Reading a minibinder's mutations against acylphosphatase

The target is acylphosphatase from Pseudomonadota: MSEHRSVAIIVRGRVQGVGYRAWTKGVAEARGLAGTVRNRQDGSVEAHLAGPAEAVAAVIEACRQGPPGARVEDLTVSDRAASSPAAGTRGVQILPTA

The starting binder is: MERVYNLLASFFRKYYGEEFSPEEFESRIEVFREFSEEELKEIVKDLYPEEIYKDDEELKRKFEEVLQ

Predicted structure:
């Protein structure tokens, strides 16, 4: 049985305006993760991802690279308490800038 | 499908290609081959704050065609 992991990550660097949010959505959904991703007003990208622990770890490592235009300077990970995805919701949603 | 991929590759090569070796750039671009056409269109949407290419009218037109 794979363990379930829920994380919040904050990605800093040249990560806005380069397709980072949509790229993150695509790689995370390919691994069966659910969650959200959004730009923050301070220039960072925030993602909340949940799913099998190995898939979460793999997506975090992919996020250190990002799409071809990204230059990730810092990525912080905070483990979150286990959370249920909203009922009937799967996949990763791109949210408005906060 | 092949058209949206080529548009993205061309955009990234034009505006970011010099930042990576050709091998590193191609490695990053190849990840897009795993994406569906809808996922590639989402990336185009995410790129459409147009600061870096706002004077590139041909590119803007191609992005808009993809997004219709």
């Amino acid at each position: 049985m794979s363990e379930h992991r829920s994380v919040a990550i904050i990605v800093r660097g040249r990560v806005q305006g380069v397709g980072y949010r949509a790229w993150t959505k695509g790689v995370a959904e390919a691994r069966g993760l659910a969650g959200t991703v959004r730009n923050r007003q301070d220039g960072s990208v925030e993602a909340h991802l949940a799913g099998p622990a190995e898939a979460v770890a793999a997506v975090i490592e992919a996020c250190r690279q990002g799409p071809p235009g990204a230059r990730v300077e810092d990525l912080t990970v905070s483990d979150r308490a286990a959370s249920s995805p909203a009922a009937g919701t799967r996949g990763v949603q791109i949210l408005p800038t906060a | 499908m092949e058209r949206v991929y080529n548009l993205l590759a061309s955009f990234f090569r034009k505006y970011y290609g010099e930042e990576f070796s050709p091998e590193e750039f191609e490695s990053r671009i190849e990840v897009f081959r795993e994406f569906s056409e809808e996922e590639l269109k989402e990336i185009v949407k995410d790129l459409y704050p147009e600061e870096i290419y706002k004077d590139d009218e041909e590119l803007k037109r191609k992005f808009e065609e993809v997004l219709q």

All structures and changes in binding described here are computed, not measured.

The first mutant combines E19Q, E39A and D46N. Binder E19 forms salt bridges with target R14 and R71, E39 sits near the like-charged target E29, and D46 pairs with target R21. Is predicted binding tightened or loosened? Loosened, by the look of it. Q19 keeps only a hydrogen bond to target R14, and N46 merely rests on A22. Losing the salt bridges probably outweighs any relief from repulsion. The starting design remains the incumbent, the best so far.

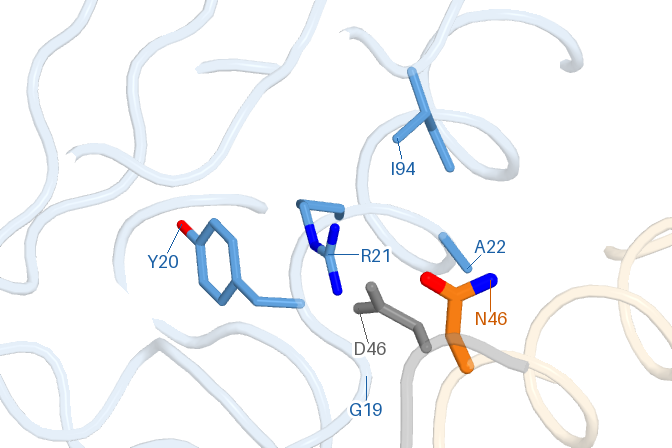
D46N beside target G19, Y20, R21, A22 and I94, with the old side chain gray, the new one orange and target residues blue. Here and below, any dashes link polar atoms that lie close in one sampled model; a bond that most other predictions lack is treated as absent in the text.

Next come V4I, away from the interface, I43V, where isoleucine touches target A22 and W23, and D46Q, at R21's partner. Does this mutant gain or lose predicted affinity? It gains, and becomes the incumbent. V43 keeps A22, while Q46 hydrogen-bonds to the backbone of target R21 and A22. Binder E42 also settles against target A22 and I94. Glutamine's extra reach over aspartate or asparagine may suit this backbone, though the mutations share the credit.

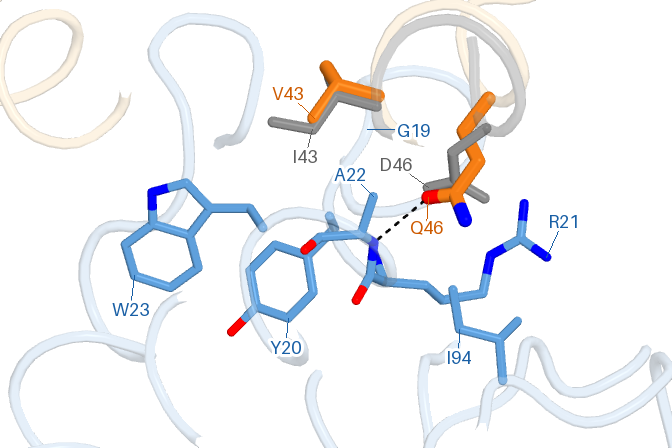
D46Q and I43V near target R21, A22 and W23.

Binder F20 lies against target P68, F32 against W23, P67 and P68, and E34 has no lasting contact. What consequence do F20Y, F32Y and E34N have? Predicted binding becomes stronger, and all are kept. Y32 still covers target W23 and P68, while binder Y20 hydrogen-bonds to the backbone of target G69 and A70. Its added hydroxyl plausibly anchors that loop.

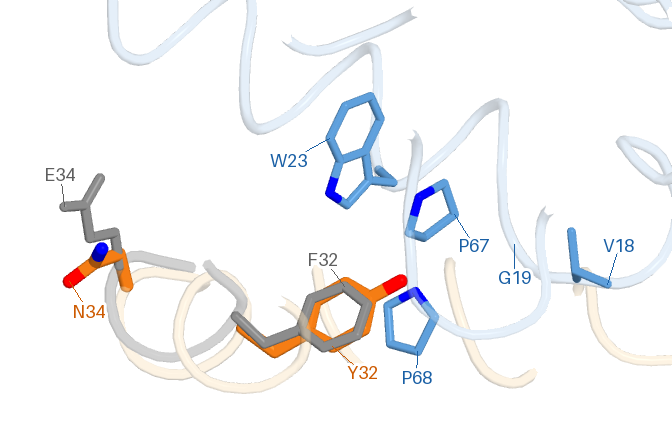
F32Y and E34N, with target W23, P67 and P68.

Y32L removes the ring on target W23 and P68, while V43I and Q46D restore the original residues by target A22. Should this mutant be prioritized? No, predicted binding falls sharply. L32 only grazes W23, and binder E42 loses its contacts. D46 regains the salt bridge to target R21, so that charge pair seems unable to make up for the lost packing.

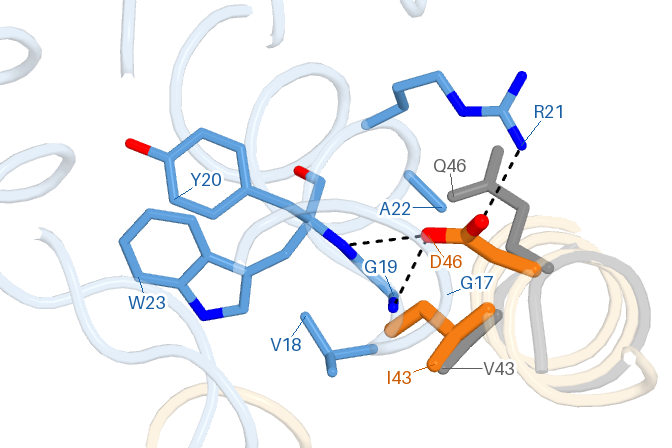
Q46D and V43I beside target G19, Y20, R21 and A22.

E42T shortens the helix 3 residue touching target A22 and I94, and E50G changes a loop residue off the interface. Can this mutant out-bind the incumbent? In the prediction it can, and it takes over. T42 retains only A22 and G50 makes no steady contact, so the contacts do not explain the gain.

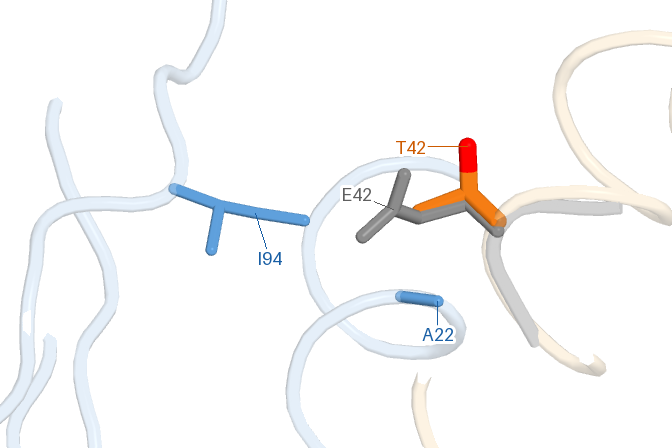
E42T beside target A22 and I94.

E39T removes the negative charge near target E29, while M1S and P49E alter loop residues clear of the target. Is modelled binding tightened or loosened? Loosened, and greatly. T39 only brushes the target's helix, binder Y20 loses its bond to target A70, and binder I29 leaves P68. Removing an apparent repulsion is no guarantee of improvement.

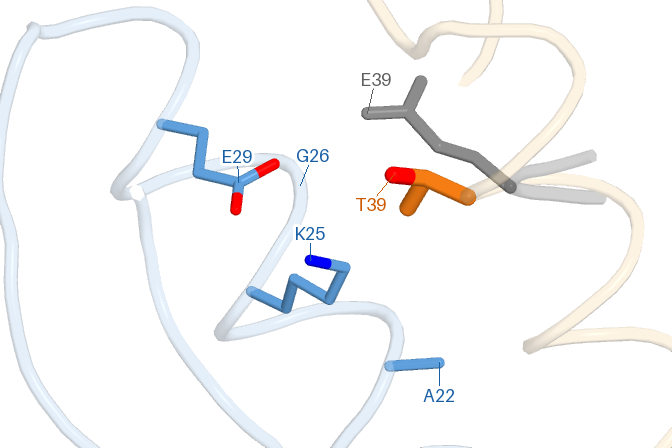
E39T near target A22, K25, G26 and E29.

Now E39T, by target E29, and the outlying P49E are paired with K45L, also off the interface. Does the mutant gain or lose predicted affinity? It loses a great deal. Binder I29 again leaves target P68, although binder R28 gains a bond to the backbone of G66. The shared mutations are the likely cause, perhaps because proline shaped its loop, but their effects cannot be separated.

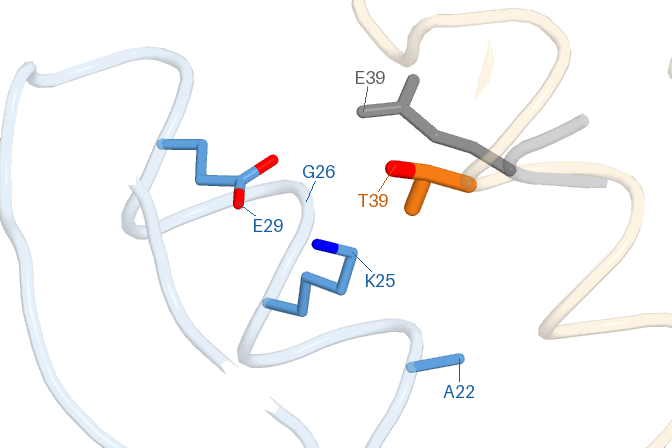
E39T among target A22, K25, G26 and E29.

Binder F12 rests on target P68, E19 pairs with R14 and R71, and Q46 binds the backbone of A22. What follows from F12E, E19Q and Q46Y? Predicted binding becomes much weaker, with no reliable placement of the binder. Putting a charge against proline while dropping salt bridges and crowding position 46 could all contribute. The incumbent stands.

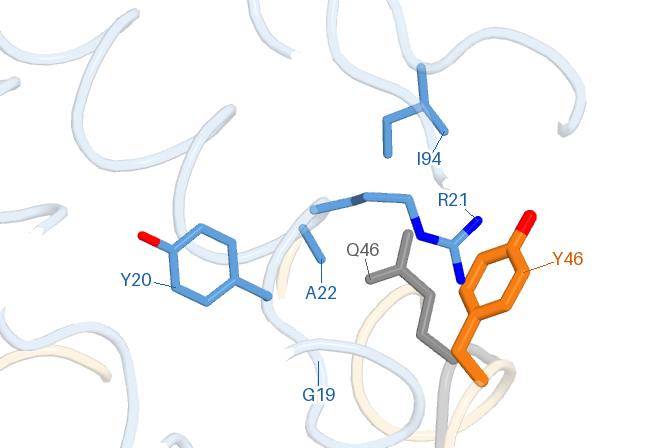
Q46Y near target R21 and A22, with the mutant laid onto the earlier design's pose.

E19W replaces the partner of the target's arginines, Y32F trims the ring on W23 and P68, and V43F enlarges the residue on A22. Is this one to prioritize? No, computed binding falls steeply. W19 lies against target R14, G69 and R71, F32 keeps its partners, and F43 spreads across G19, A22, W23 and P67. Broader contact apparently cannot replace charge pairing, and F43 may be too bulky.

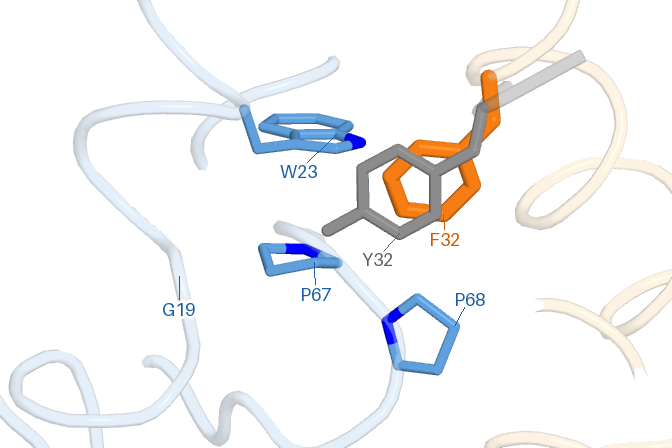
Y32F beside target G19, W23, P67 and P68.

Binder Y20 and Q46 hydrogen-bond to the target's backbone, and I29 touches P68. Can a mutant with Y20L, I29V and Q46M beat the incumbent? No, it is predicted to fall far short, and no convincing complex emerges. Leucine and methionine side chains cannot make those bonds, which may leave both ends of the interface unanchored.

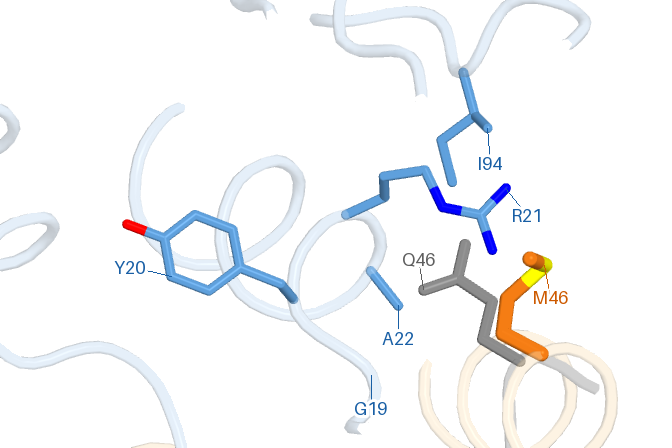
Q46M near target R21 and A22, with the mutant superimposed on the earlier design's pose.

T42E returns glutamate to the position on target A22, joined by S27R and K45L, both off the interface. Is predicted binding tightened or loosened? Tightened, it appears, giving a new incumbent. E42 reaches target I94 again, while R27 and L45 make no steady contact. Since both the swap at 42 and its reversal accompanied gains, their companion mutations may matter more, perhaps through the binder's own fold.

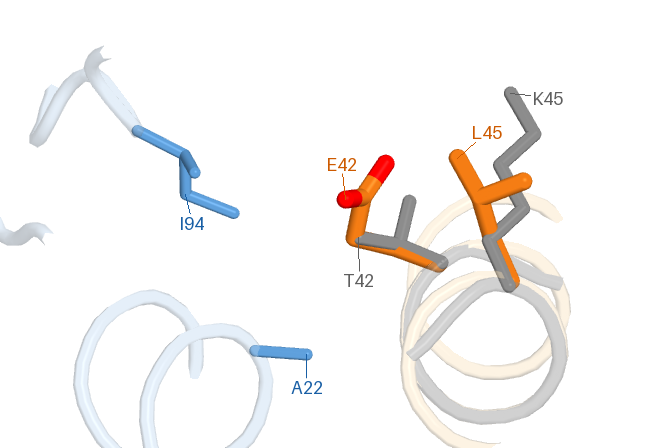
T42E and K45L, with target A22 and I94.

Binder F25 grazes target P68, Y32 covers W23 and P68, and F35 lies on W23 and G26. With F25P, Y32P and F35Y, is predicted affinity gained or lost? Much is lost, and the binder finds no dependable position. Both prolines fall in helix 2, where they probably disrupt the backbone as well as removing aromatic surface. F35Y cannot be judged separately.

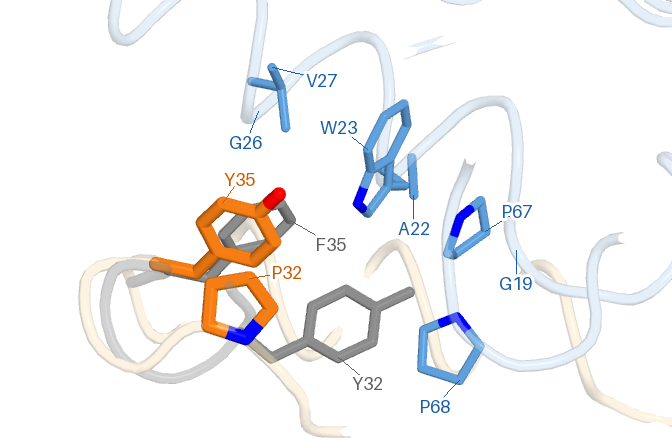
F35Y and Y32P near target W23, G26 and P68, with the mutant laid onto the earlier design's pose.

Binder Y16 touches target R14 and G69, while E42 and V43 both meet A22. What do Y16F, E42W and V43W do to binding? It is predicted to become far weaker, with no trustworthy arrangement of the complex. A pair of tryptophans likely overfills the space by A22, obscuring any effect of Y16's lost hydroxyl.

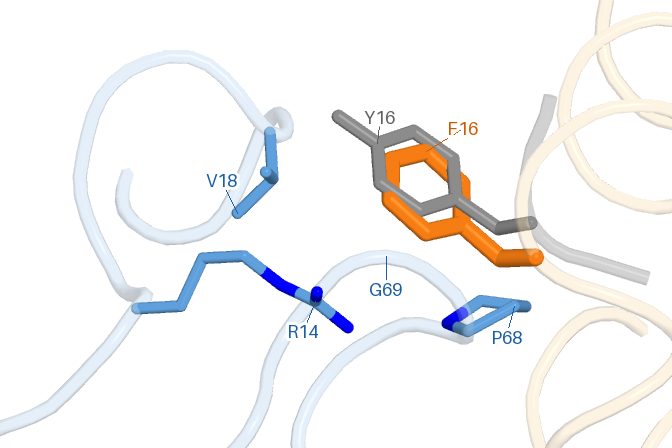
Y16F near target R14, V18, P68 and G69.

Binder E19 now pairs with target R14, Y20 bonds to G69 and A70, and Y32 lies on W23 and P68. Should E19F, Y20N and Y32F be prioritized? No, predicted binding falls. F19 hardly meets the arginines, N20 bonds to the backbone of target P68 instead, and F32 sits on W23 and P67. New contacts from binder F12, F25 and R28 seemingly fail to offset the lost salt bridge and altered anchoring.

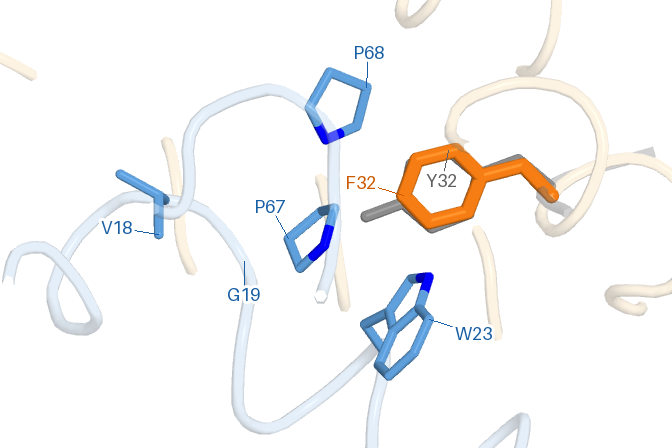
Y32F among target V18, G19, W23, P67 and P68.

F12I changes the ring on target P68, Y20V the anchor on G69 and A70, and V31E a residue skimming W23 and V27. Can this mutant surpass the incumbent? No, the prediction puts it far behind. I12 keeps P68 and E31 remains marginal, but V20 loses touch with the target, and binder E42 shifts from A22 and I94 to K25. The missing tyrosine is again a likely cause.

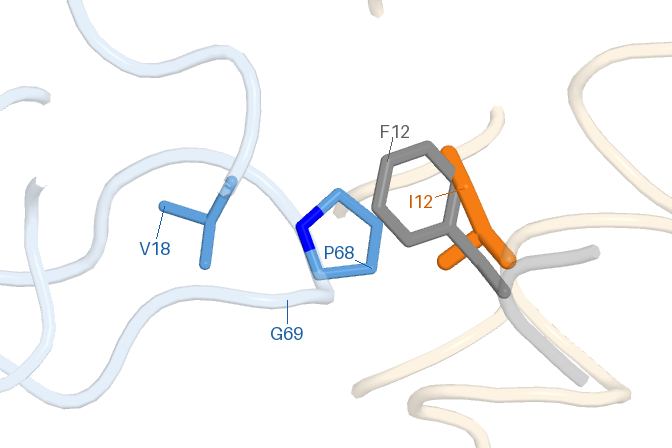
F12I beside target V18, P68 and G69.

Y20H replaces that same anchor, F25K a light contact with target P68, and V31Y another with W23 and V27. Is modelled binding tightened or loosened? Loosened considerably. The binder docks differently, with Y31 against target R14 and bonded to the backbone of Q16, while H20 and K25 make no lasting contact. Histidine may be too short to stand in for tyrosine. The incumbent stays.

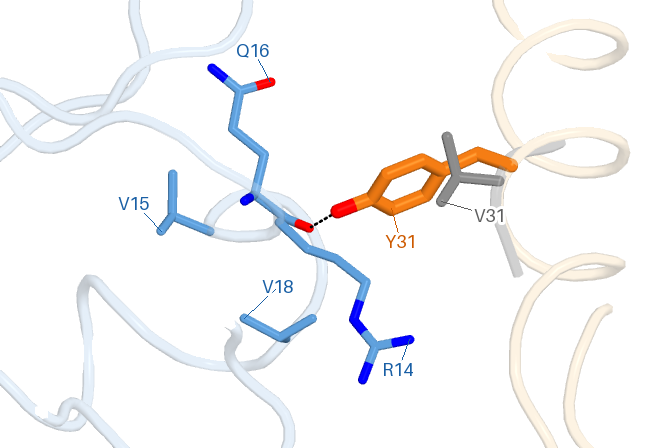
V31Y near target R14, V15, Q16 and V18, with the old binder laid onto the new pose.

The best design overall carries V4I, F20Y, S27R, F32Y, E34N, I43V, K45L, D46Q and E50G. It has a confidently modelled interface and is predicted to bind far better than the start.

Its sequence is: MERIYNLLASFFRKYYGEEYSPEEFERRIEVYRNFSEEELKEVVLQLYPGEIYKDDEELKRKFEEVLQ

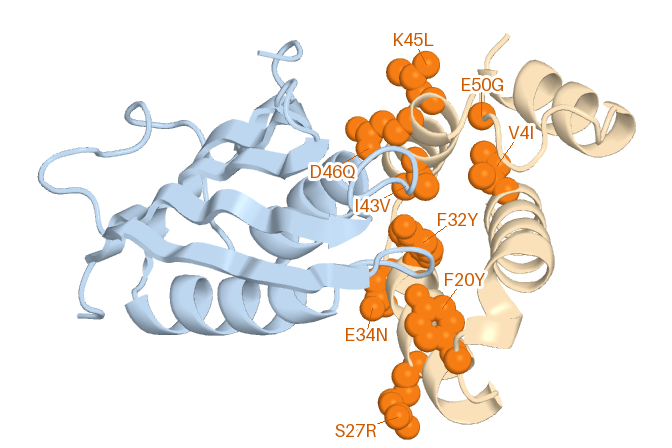
The final complex, with the target pale blue, the binder pale orange and side chains that differ from the start as orange spheres.

The predictions favor a binder that covers the target's P68 and W23 with aromatic and hydrophobic side chains: F12 and I29 on the proline, F35 on the tryptophan and Y32 on both. They also favor hydrogen bonds to exposed target backbone, from binder Y20 to G69 and A70, R28 to Q65 and P67, and Q46 to R21 and A22. Binder E19 supplies a negative charge for target R14, with Y16 alongside. Against target A22, a small valine suits position 43 and either glutamate or threonine serves at 42, while binder L47 covers target V18.

The predictions discourage replacing binder Y20, neutralizing E19, placing large rings by target A22, putting prolines in helix 2 and combining E39T with P49E. Because the mutations came in groups, these preferences are inferences rather than isolated effects.